Designing a Minibinder Against a MarR Family Regulator

A phenylalanine near the start of the target chain is the landmark of this site, with side chains from both of the binder's helices gathered around its ring. The target is a MarR family winged helix-turn-helix transcriptional regulator from Eubacteriales, and the binder has 87 residues. All the structures and binding effects we will discuss are computed, and none is measured.

Here is the target: MEQIGRELFRSMMGLMQSLKDFSSAGPVTKSTMLLLFVIHQEAEQNVRENGIEGVTSSHLSSTMEVTKPAVSKAVSCLEERGFVERVNDELDRRRVYIRLTPEGERILEEARRSMLARIDRIVQKLGEQEAQEFIRLSRSFSQICQQMQESANIY

And here is the starting binder: NAEVERLRREFQRLARQAARAEREADRKSEEYDRKLARYYDNGGESLELALEVILAAGAVVAANVRALNLTYRAMDTHTRLKEAERQ

This is the structural model for those sequences.
Amino acid sequence: MEQIGRELFRSMMGLMQSLKDFSSAGPVTKSTMLLLFVIHQEAEQNVRENGIEGVTSSHLSSTMEVTKPAVSKAVSCLEERGFVERVNDELDRRRVYIRLTPEGERILEEARRSMLARIDRIVQKLGEQEAQEFIRLSRSFSQICQQMQESANIY
Amino acid sequence: NAEVERLRREFQRLARQAARAEREADRKSEEYDRKLARYYDNGGESLELALEVILAAGAVVAANVRALNLTYRAMDTHTRLKEAERQ
């Protein structure tokens, strides 16, 4: 392996670890934050449309394009952590609505602010010019890698 | 209000796209982890396996940049939606 190639390999491994660290640095994972965002917004939309604060798991499954079992598992995890609650429909006990608890709303806002602050701090410390150059190089690298993978898959 | 409805639809679209992008980034990260493990399982010296790791890393970067961009836009749209709802 060429000297530059070894340095690239080592640098990419370090970058991958940094991405993992960034993704786990907030009070919840990025995936958890997005799920809470969607539940919050859809529950508020349902108040406007139907007068009930909440989203069904079927609606959530459709909106996020995830299977109902996967949604059910994710929601149960959030419920165990106290971020969401399941509430039965008064008119149809078989229908269950999912909505954020006050703690879920607090954590969602904290997660959002934490992510934005971390991103802004990275750009501030790196500098605008260096950040733009990193964006350009990252796109170029990713395009090259994608093209090489597509060529290999053809044969 | 028309502006509020526009922002709400935009937020829903962006949030959906962000969720899809996040799942794709997770899949790419899992693939990277598998290729890295295979590289070390074969002695950590194979040039061909090192190349596979590098290519997988490129895919992870691309997927995470897309997911982050969509998440940023969703958060920004949500903020603007809340501001518009107060007017």

Each trial makes substitutions in the best binder so far, which I call the template.

We begin with L36M+I54W+L81S. The binder's Ile54, in the second helix, rests against target Phe9 and Phe141, while its Leu36 and Leu81 graze target Met13 and Gln41. The predicted effect on binding is strongly unfavorable, and no reliable pose emerges. Tryptophan may be too bulky between those aromatic rings, though the other substitutions could contribute. We keep the template.

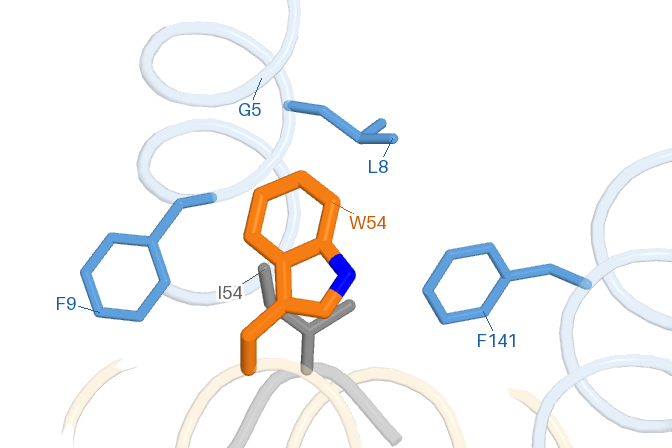
I54W beside target Phe9 and Phe141, with the old side chain gray, the new one orange and target residues blue. The close-ups each come from a single predicted structure, whose polar contacts are dashed; the text follows the consensus of the predictions, so the two can differ.

Trial 2 is Y40F+A62L, at positions that only brush target Met13 and Ser142, respectively. With these present, predicted binding appears unaffected. Each new side chain settles more closely against the same partner, but the extra packing apparently adds little, and the template stays.

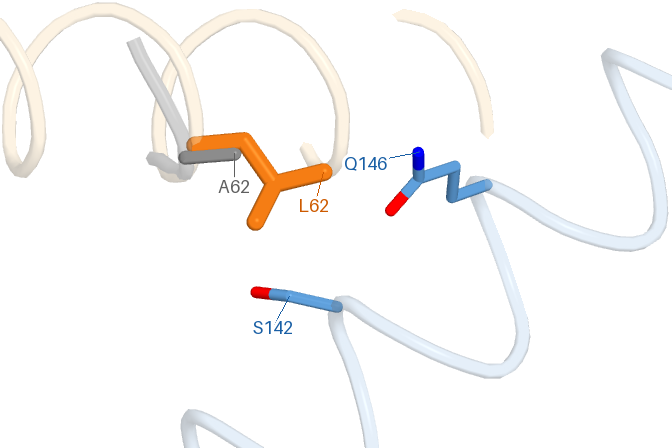
A62L near target Ser142 and Gln146.

Trial 3 is R23L+L47W+L55M. The binder's Arg23 hydrogen-bonds to the target backbone at Met64 and Glu65, its Leu47 has no steady partner, and its Leu55 lies on target Cys145 and Met148. The model says the interface is about as strong as before, so nothing carries forward. The leucine gives up the hydrogen bonds, the tryptophan hardly reaches the target, and the methionine shifts to target Gln149. Those hydrogen bonds may be dispensable.

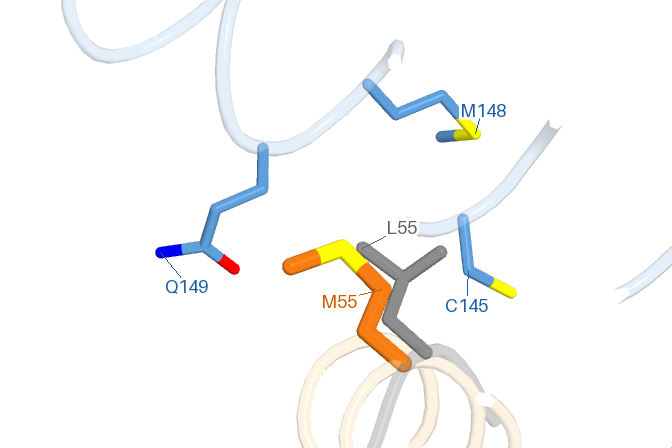
L55M with target Cys145, Met148 and Gln149.

Trial 4 is L47I+V61F. The binder's Leu47 makes no lasting contact, and its Val61 lightly touches a patch including target Leu15, Leu19 and Ser138. For this binder, predicted association is on par with the template, which stays. The isoleucine remains unengaged, while the new ring meets target Leu15, Phe134 and Ser138. There seems to be room here, with little reward for filling it.

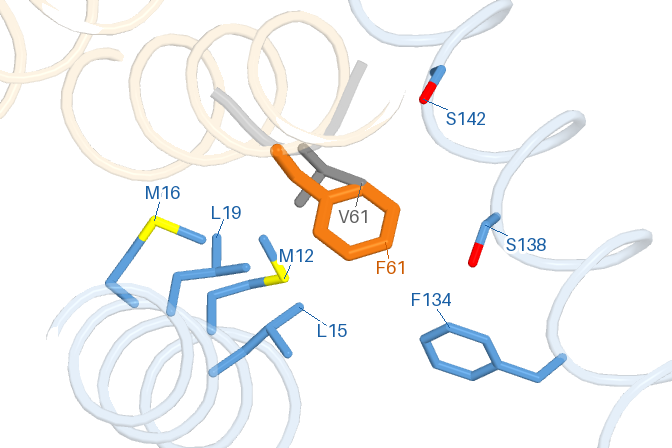
V61F among target Leu15, Leu19, Phe134 and Ser138.

Trial 5 is E22L+Y39L, both in the first helix. The binder's Glu22 forms a salt bridge with target Lys30 and a hydrogen bond with Ser31, and its Tyr39 leans on target Phe9. When these are introduced, predicted binding weakens, and we drop them. Leucine at 22 still touches Lys30 but cannot pair with its charge, and leucine at 39 loses Phe9. Either loss could explain the result.

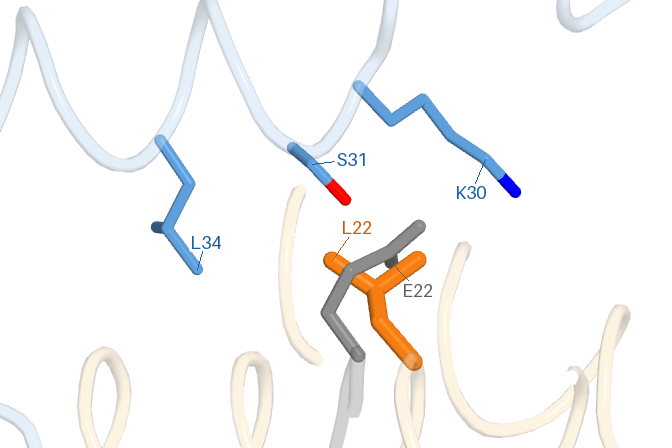
E22L facing target Lys30, Ser31 and Leu34.

Trial 6 is R23M+L55V+V61E. The original side chains engage the target's loop around Glu65, its Cys145 and Met148, and, loosely, its Leu15 patch. This variant is a weaker predicted binder, without a dependable pose, and is set aside. Putting a charge in that largely greasy patch may be costly, as may shortening the side chain at 55.

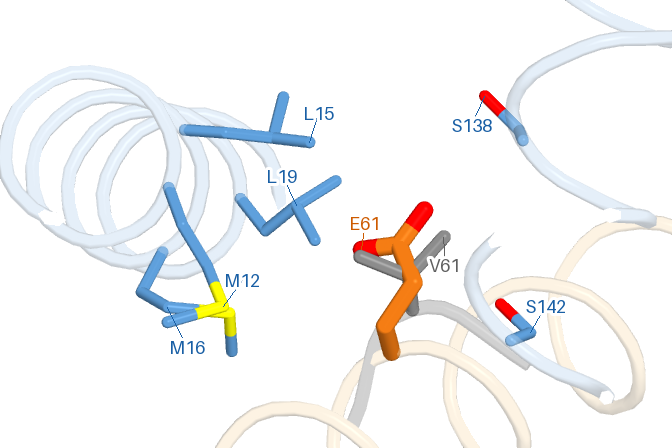
V61E near target Met12, Leu15, Met16 and Leu19.

Trial 7, Y39L+L55V, replaces the tyrosine on target Phe9 and the leucine on target Cys145 and Met148. The computed effect is unfavorable, and the template stands. The model cannot place this binder with confidence. Both substitutions shrink side chains that cover hydrophobic surface, and each has already appeared in a weaker combination, though neither is tested alone.

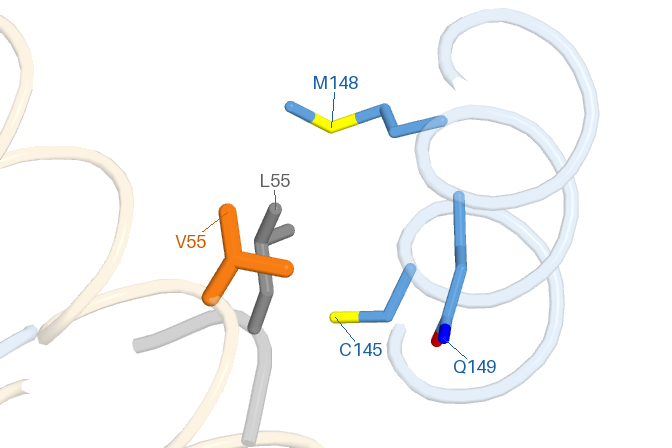
L55V beside target Cys145, Met148 and Gln149.

Trial 8 is Y39H+A57L+A62G. The binder's Tyr39 touches target Phe9, its Ala57 sits against target Met12 and Met16, and its Ala62 skims target Ser142. In their presence, predicted binding appears greatly diminished, with no trustworthy pose, so we discard them. Leucine may crowd the methionines, histidine is a more polar partner for Phe9, and glycine can loosen a helix.

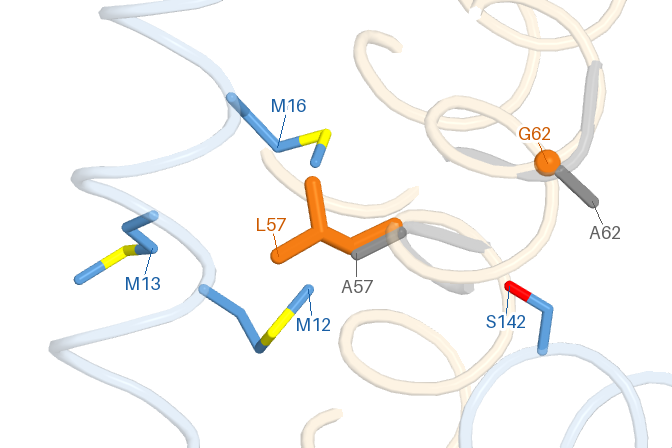
A57L and A62G, laid onto the earlier design's pose, with target Met12, Met13, Met16 and Ser142.

Trial 9 is G58M+M75E, in the second helix. The binder's Gly58 makes a backbone hydrogen bond to target Ser142, and its Met75 nestles among target Phe37, Arg112, Met115 and Leu116. The model says the pair weakens the interface severely, and it finds no convincing pose. Methionine probably lacks room where the backbone approaches so closely, and glutamate would enter a mostly nonpolar pocket, despite the arginine. The template stays.

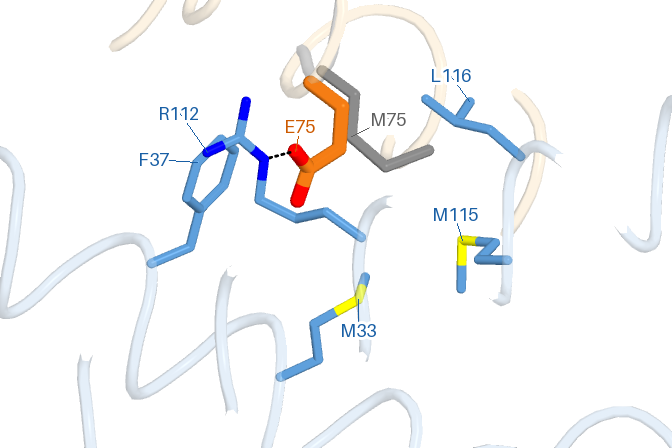
M75E among target Phe37, Arg112, Met115 and Leu116.

Trial 10 is Y32F+Y40L+N64H. The binder's Tyr32 rests on target Met16, while its Tyr40 and Asn64 just reach target Met13 and Lys30. Predicted association is disfavored relative to the template, which we retain. The phenylalanine adds target Met13, the histidine finds target Leu19, and the leucine disengages. Elsewhere, the binder's Tyr39, Ile54 and Ala57 lose contacts with target Phe9, Phe141 and Met12, respectively, which may outweigh the gains.

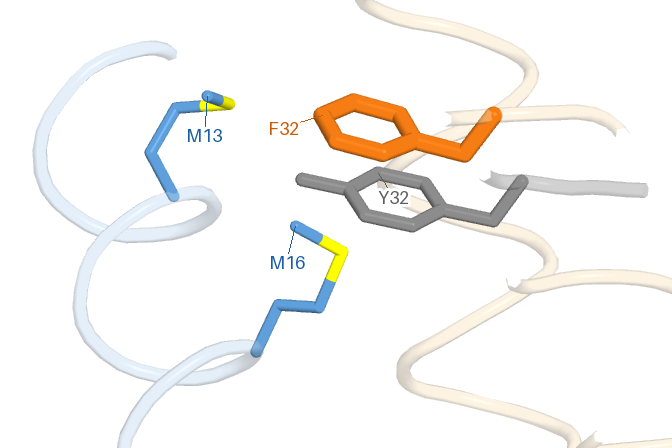
Y32F against target Met13 and Met16.

Trial 11 is R16S+V53M+L68I, at positions touching target Thr63, Phe9 and Ile119, in that order. With these introduced, computed binding is weakened, so they go no further. The serine hydrogen-bonds to target Glu65, the methionine keeps Phe9, and the isoleucine adds target Phe22, Lys30 and Met115. But the binder's Tyr39 again slips off Phe9, and its Ile54 off target Phe141, suggesting that new contacts do not make up for disturbing this aromatic region.

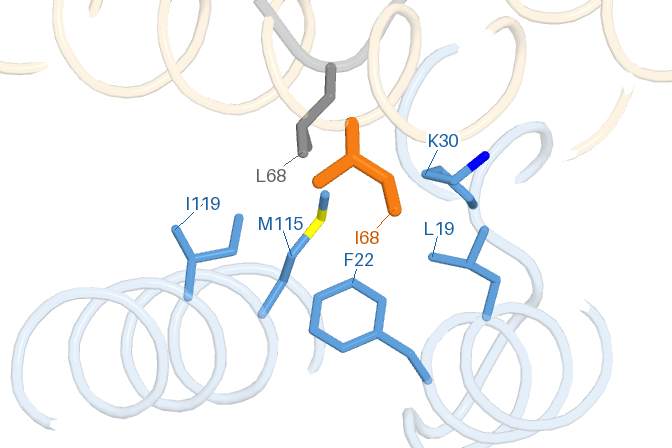
L68I with target Phe22, Lys30, Met115 and Ile119.

Trial 12 is S29L+T71F. The binder's Ser29, in the first helix, grazes target Lys20, and its Thr71, in the second, grazes target Met33, Leu34 and Met115. The variant is a stronger predicted binder and becomes the template. The leucine lies along Lys20, whose long carbon chain suits a nonpolar neighbor, and the ring packs against target Lys30, Met33, Leu34 and Met115. Both plausibly fill underused space, and we cannot divide the credit.

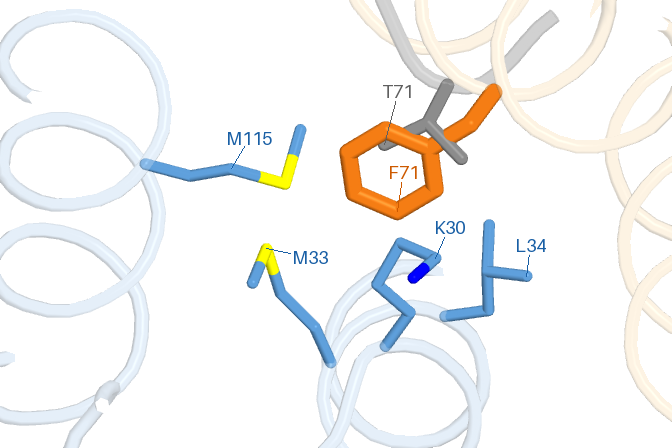
T71F among target Lys30, Met33, Leu34 and Met115.

Trial 13 is F11E+V65L. The binder's Phe11 contacts target Phe37, Val38 and Gln41, while its Val65 has no steady partner. The predicted effect is favorable, and both substitutions carry forward. The glutamate keeps Phe37 and Gln41, and the longer leucine reaches target Ser138 and Arg139. That added reach may be the benefit, since the contacts give no clear reason to prefer glutamate.

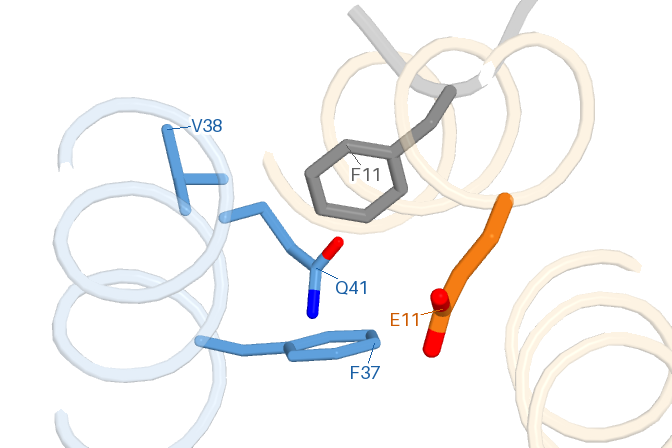
F11E beside target Phe37, Val38 and Gln41.

Trial 14 is R8L+R20I+L51F. The binder's Arg8 sits near the like charge of target Arg48, its Arg20 hydrogen-bonds to the backbone of target Thr63, and its Leu51 brushes target Met148. Predicted binding appears unchanged, and so is the template. The repulsion goes and the ring packs on Met148, but the hydrogen bond goes too, so gains and losses may cancel.

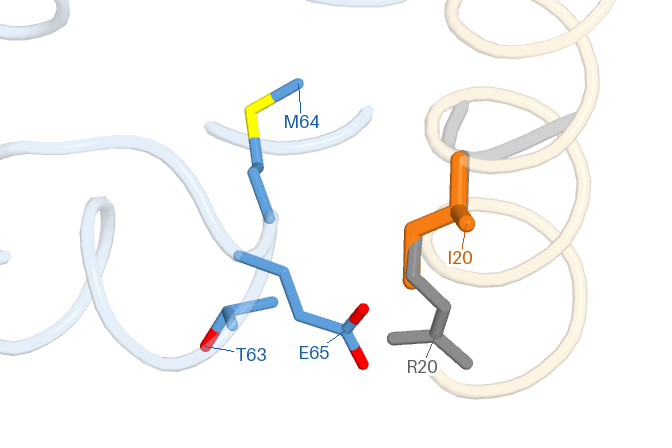
R20I near target Thr63, Met64 and Glu65.

Trial 15 is D26Q+I54T+V61T. The binder's Asp26 hydrogen-bonds to target Ser31, its Ile54 bridges target Phe9 and Phe141, and its Val61 touches target Ser138. The model says the interface holds about level, and we keep the template. The glutamine loses its hydrogen bond, but the binder's Glu22 picks one up with Ser31, perhaps compensating. The threonines keep Phe141 and Ser138, so position 54 apparently tolerates a smaller branched residue, even without its Phe9 contact.

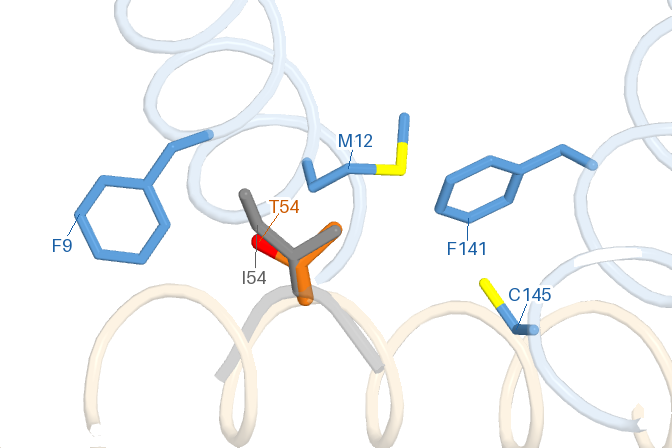
I54T with target Phe9, Met12, Phe141 and Cys145.

Trial 16 is G58A+H78F. The binder's Gly58 has its backbone hydrogen bond to target Ser142, and its His78 lies against target Arg112. Predicted association is heavily disfavored, and the pair is dropped. The alanine meets target Phe141 and the ring turns to target Phe37, while the binder's backbone bonds to Ser142 and nearby packing on target Ser138 disappear. Even a methyl group may push the helix away, consistent with the methionine trial, though neither isolates position 58.

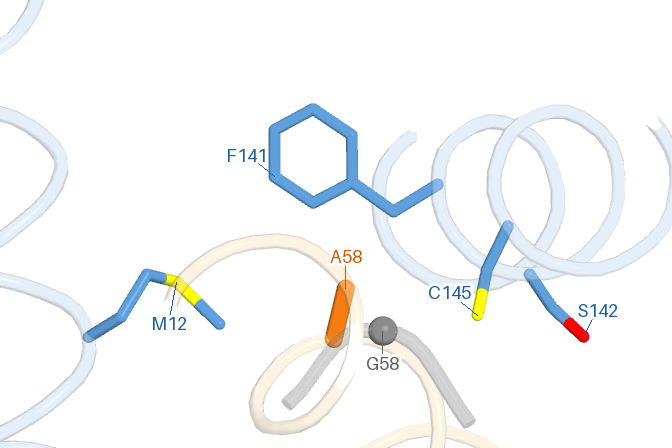
G58A near target Met12, Phe141, Ser142 and Cys145.

Trial 17 is Y32I+L55Y. The binder's Tyr32 covers target Met16, and its Leu55 touches target Cys145, Met148 and Gln149. When these enter the template, predicted binding is much weakened, so we leave them behind. Only Gln149 is lost locally, which hardly explains so large an effect. Distant contacts with target Lys30, Glu42 and Thr63 also go, hinting that the altered shapes shift the whole binder.

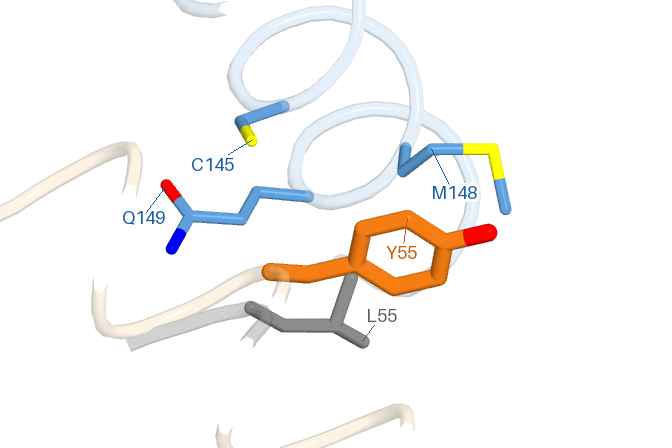
L55Y against target Cys145, Met148 and Gln149.

Trial 18 is D26N+L47E+A62E. The binder's Asp26 hydrogen-bonds to target Ser31, its Leu47 is unengaged, and its Ala62 now makes a backbone hydrogen bond to target Ser142. This variant is a stronger predicted binder and becomes the template. Both hydrogen bonds survive, Glu62 adds packing on Ser142, and Glu47 stays clear of the target. Leucine at 62 also packed there with no predicted gain, so the contacts leave this improvement largely unexplained.

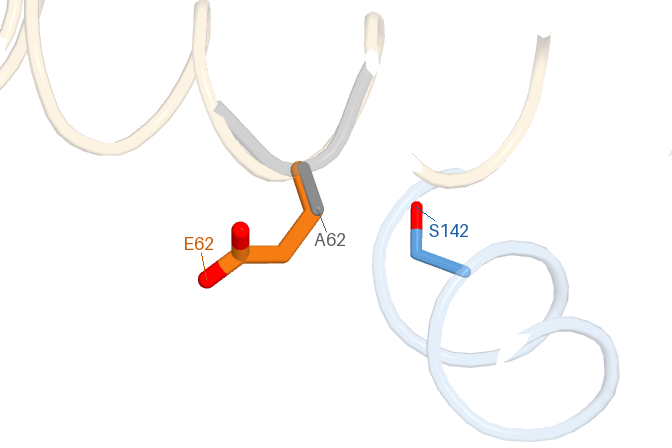
A62E beside target Ser142.

That design, carrying S29L+T71F, F11E+V65L and D26N+L47E+A62E, is the best overall. It has a confidently modelled interface and far better predicted binding than the start.

Its sequence is: NAEVERLRREEQRLARQAARAEREANRKLEEYDRKLARYYDNGGESEELALEVILAAGAVVEANLRALNLFYRAMDTHTRLKEAERQ

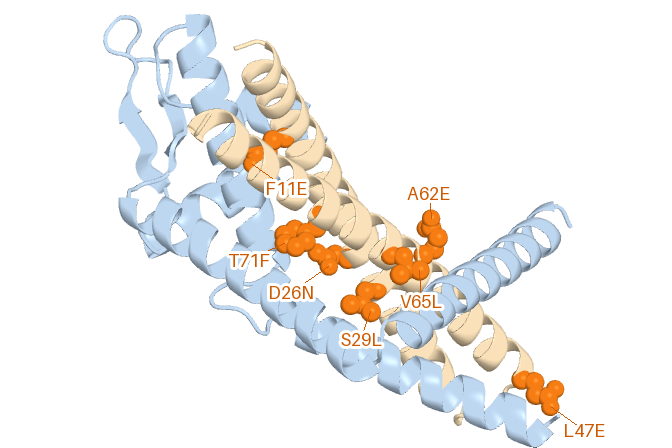
The whole final complex, with the target pale blue, the binder pale orange and side chains that differ from the start as orange spheres.

So what does this target want? With the caution that substitutions always come in groups, the predictions favor a largely hydrophobic interface carried by both binder helices. They favor keeping Tyr39 and Ile54 around target Phe9, Tyr32 and a small Ala57 at target Met16, and leucine or methionine at 55, near target Cys145 and Met148. Glycine at 58 lets the backbone approach target Ser142. Farther along, the binder's Leu68, Phe71, Tyr72 and Met75 cover the surface formed by target Met33, Phe37, Met115, Leu116 and Ile119. Leucines at 29 and 65 extend the packing, and the binder's Glu22 and Asn26 supply polar partners for target Lys30 and Ser31.

The predictions argue against any side chain at 58, extra bulk at 54 or 57, valine or tyrosine at 55, replacing the tyrosines at 32 and 39, and negative charge at 61 or 75. They favor filling loosely packed spots, provided the binder stays seated against target Phe9, Phe141 and Ser142.